# Substitutions in a nanobody directed at a VRR-NUC domain-containing protein

The target was a VRR-NUC domain-containing protein, possibly represented here by only one domain. Its site comprised an exposed β-strand, the helices on either side and adjoining loops.

Target sequence: MAEIPHVQNPVIAYAKSTGWFVRRVQWIGRVGAPDAVFSKKGAPTIWIEFKDEDSDTTLMQDREHARMLRAGMLVFVVSNAALGKVLLDRYDPDAI

Starting nanobody (VHH): EVQLVESGGGVVQPGGSLRLSCAASGFTLSSYYMYWYRQAAGIERELIAYIFPSGVIDYVDSVKGRFTISRDNSENTMYLQMNSLRAEDTGLYYCARDYKNLIVLSPSSVGFQHWGQGTLVTVSS

All structures and binding outcomes were predicted computationally, not measured. Numbering is sequential along each chain and follows no antibody scheme.

In the starting model, binder CDR3 residues N101, I103 and L105 paired backbone to backbone with target S79, V77 and V75. Binder Y33, Y50, F52, S54 and D58 engaged the target helix bearing D62, A66, L69 and R70, while binder F112 lay against target V86, L87 and R90. Each mutant carried substitutions in the binder and was compared with the baseline, the best design at that point.

## F52→N and N101→S

Predicted binding weakened with F52→N and N101→S. Binder F52 had rested against target D62, and binder N101 had hydrogen-bonded to target E53 and S79. The smaller replacements may have fallen short of these partners, but the mutant could not be placed reliably.

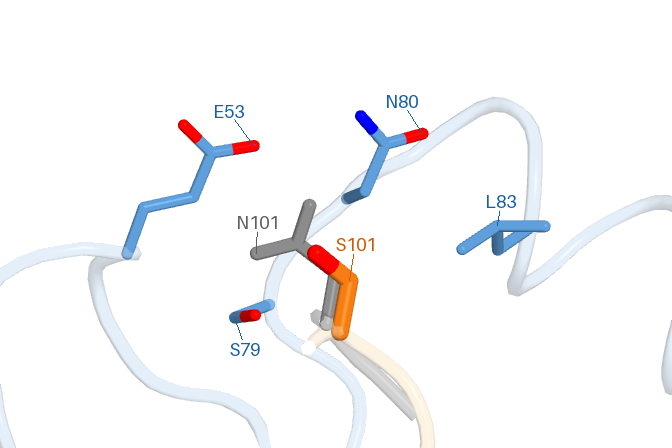
N101→S near target E53, S79 and N80, with the old side chain gray, the new one orange and target residues blue. Throughout, dashed lines are the polar contacts of just the one model drawn; the discussion ignores those that don't recur across predictions.

## Y33→F, V104→Y and P107→V

The Y33→F, V104→Y and P107→V mutant was predicted to bind worse. Phenylalanine lacks the hydroxyl of binder Y33, which had hydrogen-bonded to target T57 and D62, and tyrosine may have been too large where V104 met target F76. Binder P107 had only grazed target L69 and L74. No dependable complex emerged to test these explanations.

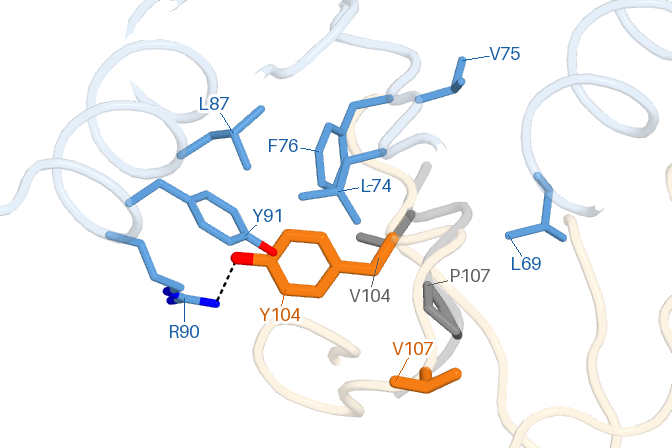
V104→Y and P107→V with target L69, L74 and F76.

## D98→S, N101→H and V110→N

Together, D98→S, N101→H and V110→N were predicted to be strongly affinity-enhancing, and this mutant became the baseline. Binder H101 kept the bonds to target S79 and still touched E53, though without a hydrogen bond. Binder N110 retained a backbone bond to target R90 and added a hydrogen bond to Y91.

Elsewhere, binder L102 gained packing against target L83 and L87, and P107 against target L69, while binder K100 lost its salt bridge to target E53. Position 98 made no persistent contact before or after. CDR3 may have settled more closely onto the hydrophobic surface, but no single substitution could be credited.

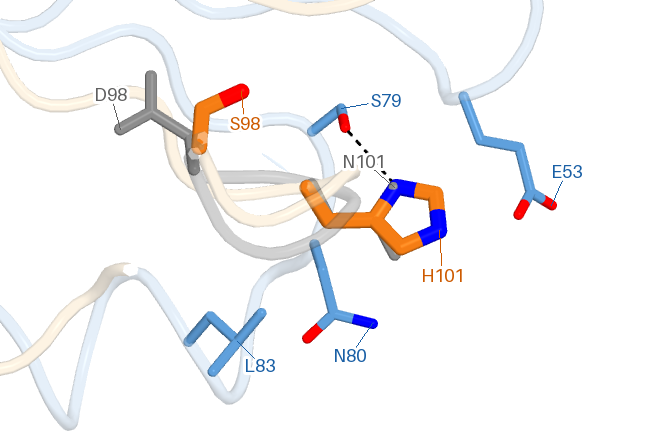
N101→H and D98→S with target E53, S79, N80 and L83.

## L102→I, L105→D and S106→G

Modelled binding fell sharply after L102→I, L105→D and S106→G. Binder L105 had nestled among target H65, L69 and V75, where burying a carboxylate would probably be costly. Isoleucine also altered the shape presented to target F76, L83 and L87, and glycine may have loosened the loop. The new contacts could not be established.

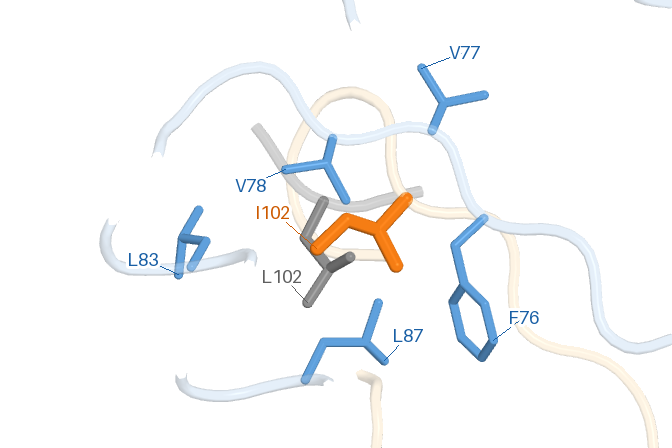
L102→I beside target F76, L83 and L87.

## Y50→V, L105→Y and P107→A

With Y50→V, L105→Y and P107→A, predicted binding was greatly weakened relative to the baseline. All three original residues had touched target L69. Shrinking two and enlarging the third plausibly disrupted this hydrophobic cluster, although the mutant's position on the target remained uncertain.

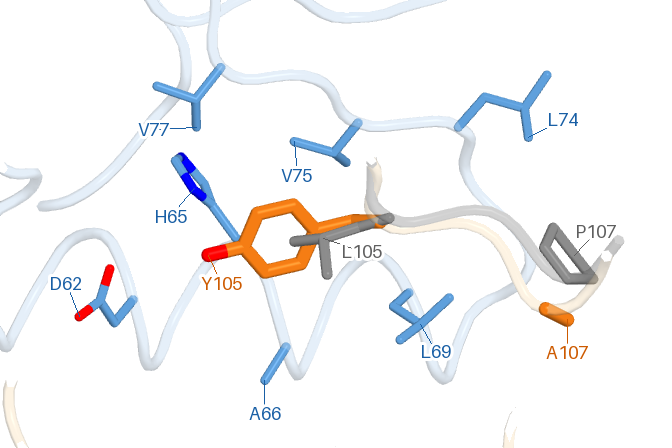
L105→Y and P107→A with target H65, L69, L74 and V75.

## F52→N, I103→L and N110→E

The mutant combining F52→N, I103→L and N110→E was expected to bind far worse. It gave no trustworthy arrangement. It lacked both the ring that had met target D62 and the β-branched, strand-favoring residue opposite target V77. Glutamate may also have disturbed the bond from binder position 110 to target Y91.

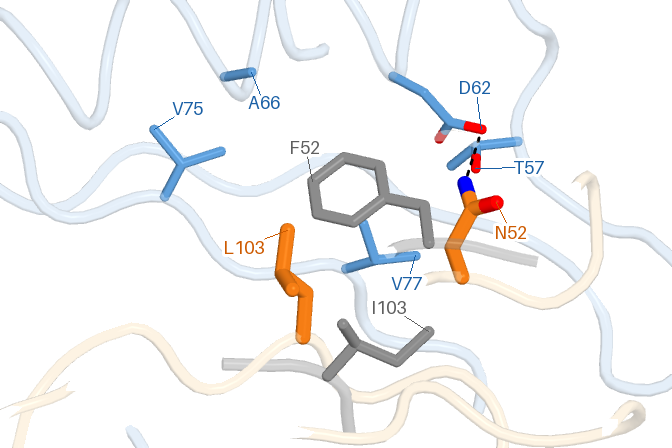
I103→L and F52→N with target D62 and V77.

## Y50→N and F52→Q

The pair Y50→N and F52→Q was computed to be strongly affinity-lowering. These CDR2 aromatics had covered target D62, A66 and L69. No reliable complex was obtained, but amides probably could not replace the broad surface that the rings offered this helix.

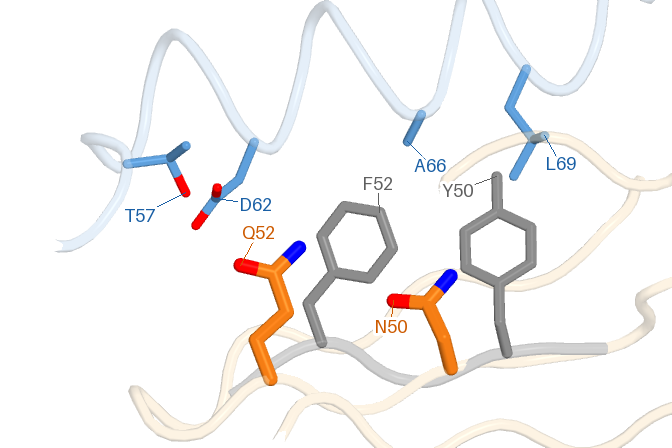
F52→Q and Y50→N beside target D62, A66 and L69.

## D58→L and S106→R

In the model, binding dropped steeply after D58→L and S106→R. Binder L58 packed against target A66, L69 and R70 but gave up the salt bridge to R70. R106 lay against target L74, which serine had only brushed. Binder Y50, P107 and N110 lost their respective interactions with target A66, L69 and Y91, and the added packing apparently did not compensate.

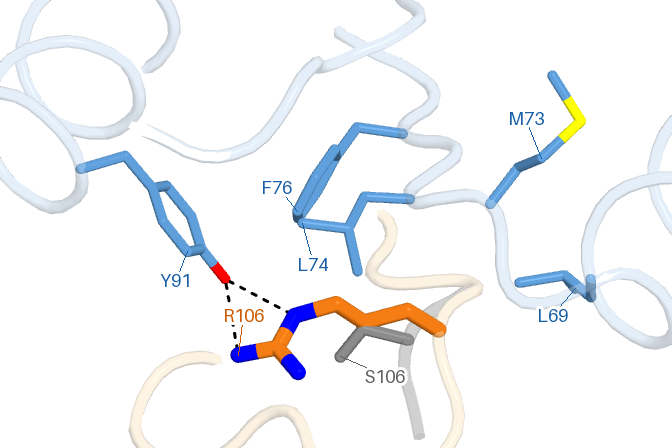
S106→R with target L69, L74 and Y91.

## H101→N and N110→T

H101→N and N110→T left predicted binding essentially unchanged, and the baseline was retained. Binder N101 recovered its hydrogen bond to target E53, T110 kept only the backbone bond to target R90, and L102 lost contact with target L83. Neither histidine nor the Y91 bond therefore seemed essential. The earlier gain may have owed more to S98 or to a polar residue at 110.

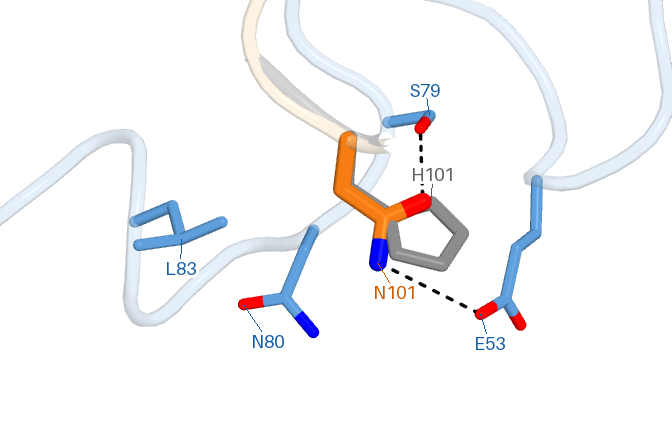
H101→N near target E53, S79 and N80.

## Y33→F, I103→W and F112→Y

Far poorer binding was predicted for the Y33→F, I103→W and F112→Y mutant. Binder F33 lost the hydrogen bonds to target T57 and D62. W103 preserved the pairing with target V77 and also reached D56, while Y112 kept target L87 and R90 but not V86. The missing hydroxyl at 33 was a plausible cause, though never tested alone.

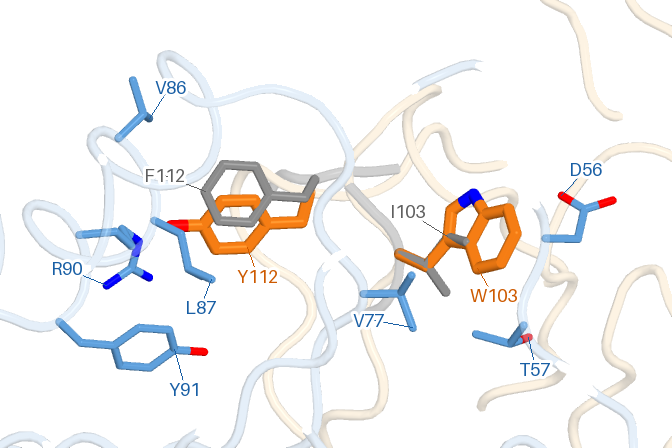
I103→W and F112→Y with target D56, V77, L87 and R90.

## V104→L, S106→N and P107→H

The model classed V104→L, S106→N and P107→H as markedly affinity-lowering. Binder L104 still met target F76, but N106 made no lasting contact, and H107 merely skimmed target L74 where proline had packed against L69 and L74. Binder N110 lost its bonds to target R90 and Y91, while S54 gained packing on target L59 and D62, suggesting that the nanobody had shifted.

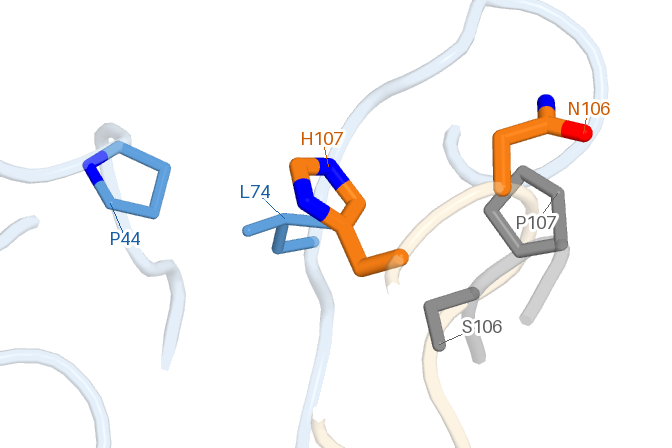
S106→N and P107→H near target P44 and L74, with the old binder superposed on the new pose.

## F52→K and S54→K

Computed binding moved far downward after F52→K and S54→K. Binder K52 formed a salt bridge with target D62 and hydrogen bonds with T57. However, binder positions 33 and 54 lost their hydrogen bonds to D62, and Y50 left target A66 and L69. A complementary charge seemed a poor exchange for this network.

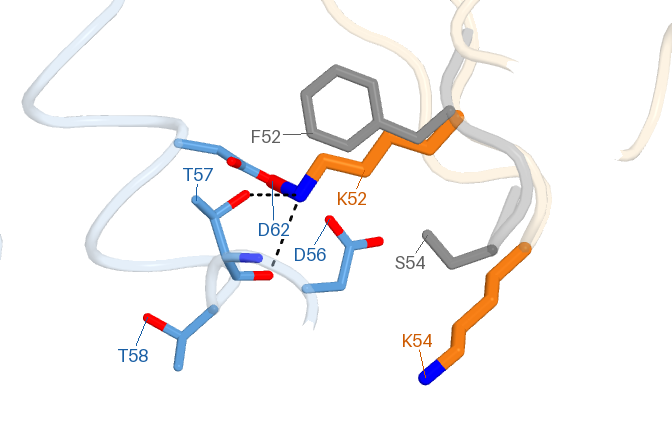
F52→K and S54→K near target T57 and D62, with the old binder superposed on the new pose.

## L102→I, S106→T and P107→M

L102→I, S106→T and P107→M weakened predicted binding. Binder I102 retained target L87 but lost F76 and L83, suggesting that branching near the backbone fitted this patch poorly. T106 remained peripheral, and M107 touched target L69, which binder L105 no longer did.

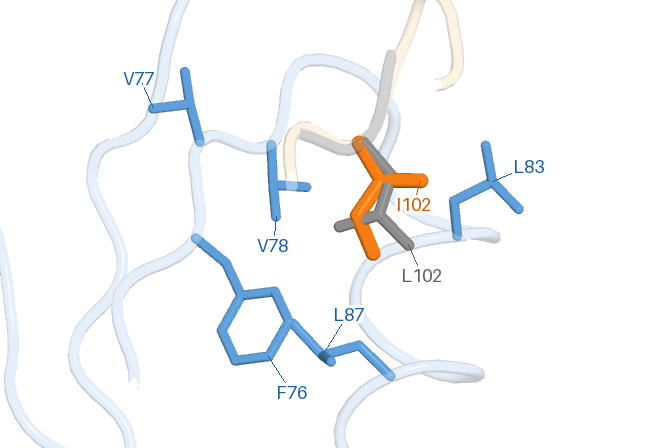
L102→I with target F76, V78, L83 and L87.

## P107→L and Q113→L

The P107→L and Q113→L mutant was predicted to bind better and became the baseline. Binder L107 packed against target L69, whereas proline had also met L74. Position 113 had no stable contact in either form, and binder F112 lost target V86. Leucine is chemically suited to L69, but the contacts did not explain the gain.

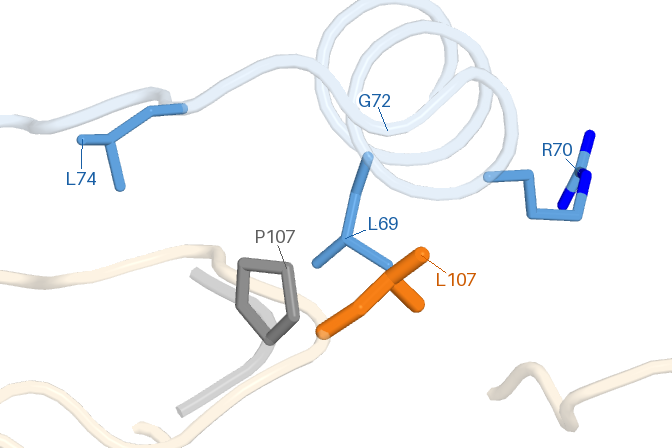
P107→L beside target L69 and L74.

## H101→S and L105→S

H101→S with L105→S was predicted to lower affinity greatly. Binder H101 had lain against target E53 and N80, and L105 against target H65 and V75. Serines probably left both ends of the paired strand poorly supported, although the mutant could not be positioned with confidence.

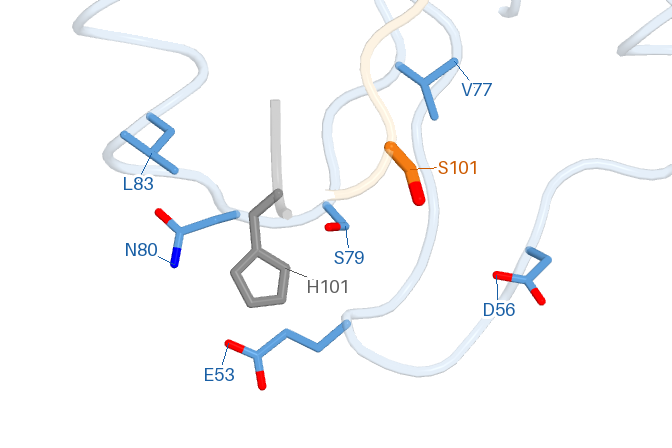
H101→S near target E53, S79 and N80, with the mutant superposed on the earlier design's pose.

## L102→M and L107→S

Modelled binding declined sharply after L102→M and L107→S. Binder M102 preserved the contacts with target F76, L83 and L87, whereas S107 scarcely reached target L69. Lost hydrophobic packing at 107 was the more apparent explanation, but a cost from methionine's flexibility could not be excluded.

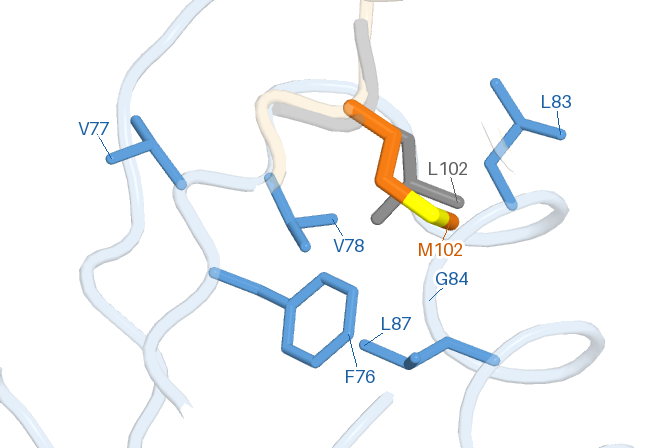
L102→M with target F76, L83 and L87.

## The design carrying D98→S, N101→H, P107→L, V110→N and Q113→L

The best design carried these five substitutions. It was predicted to bind far better than the starting nanobody, and its interface was modelled with moderate confidence.

Final sequence: EVQLVESGGGVVQPGGSLRLSCAASGFTLSSYYMYWYRQAAGIERELIAYIFPSGVIDYVDSVKGRFTISRDNSENTMYLQMNSLRAEDTGLYYCARSYKHLIVLSLSSNGFLHWGQGTLVTVSS

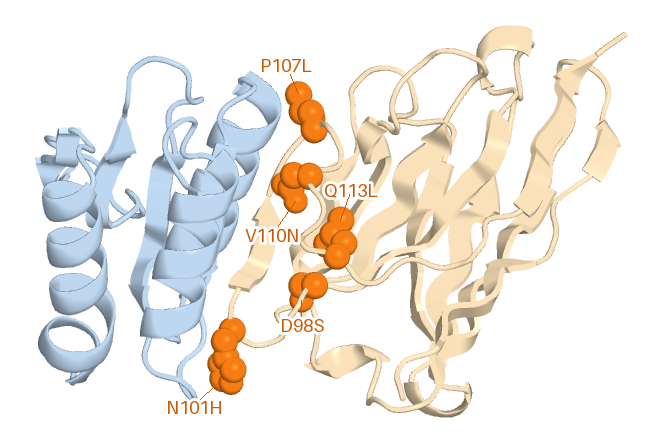
The final complex, with the target pale blue, the binder pale orange and side chains that differ from the start as orange spheres.

The predictions favored a CDR3 that paired its backbone with target V75, V77 and S79 and covered the neighboring hydrophobic surface. On the binder, this meant histidine or asparagine at 101, leucine at 102 and 105, and β-branched I103 and V104. Binder L107 met target L69, and F112 met target L87 and R90. Serine at 98 and a neutral polar residue at 110 accompanied the better designs.

Along the target helix from D62 to R70, the predictions favored binder aromatics at 50 and 52, hydroxyls at 33 and 54 for target D62, and aspartate at 58 for target R70. They disfavored mutants with polar or bulky residues at 105, polar residues at 107, lysines at 52 and 54, or CDR2 stripped of these rings. Because every mutant combined substitutions, these preferences for individual positions remained inferences.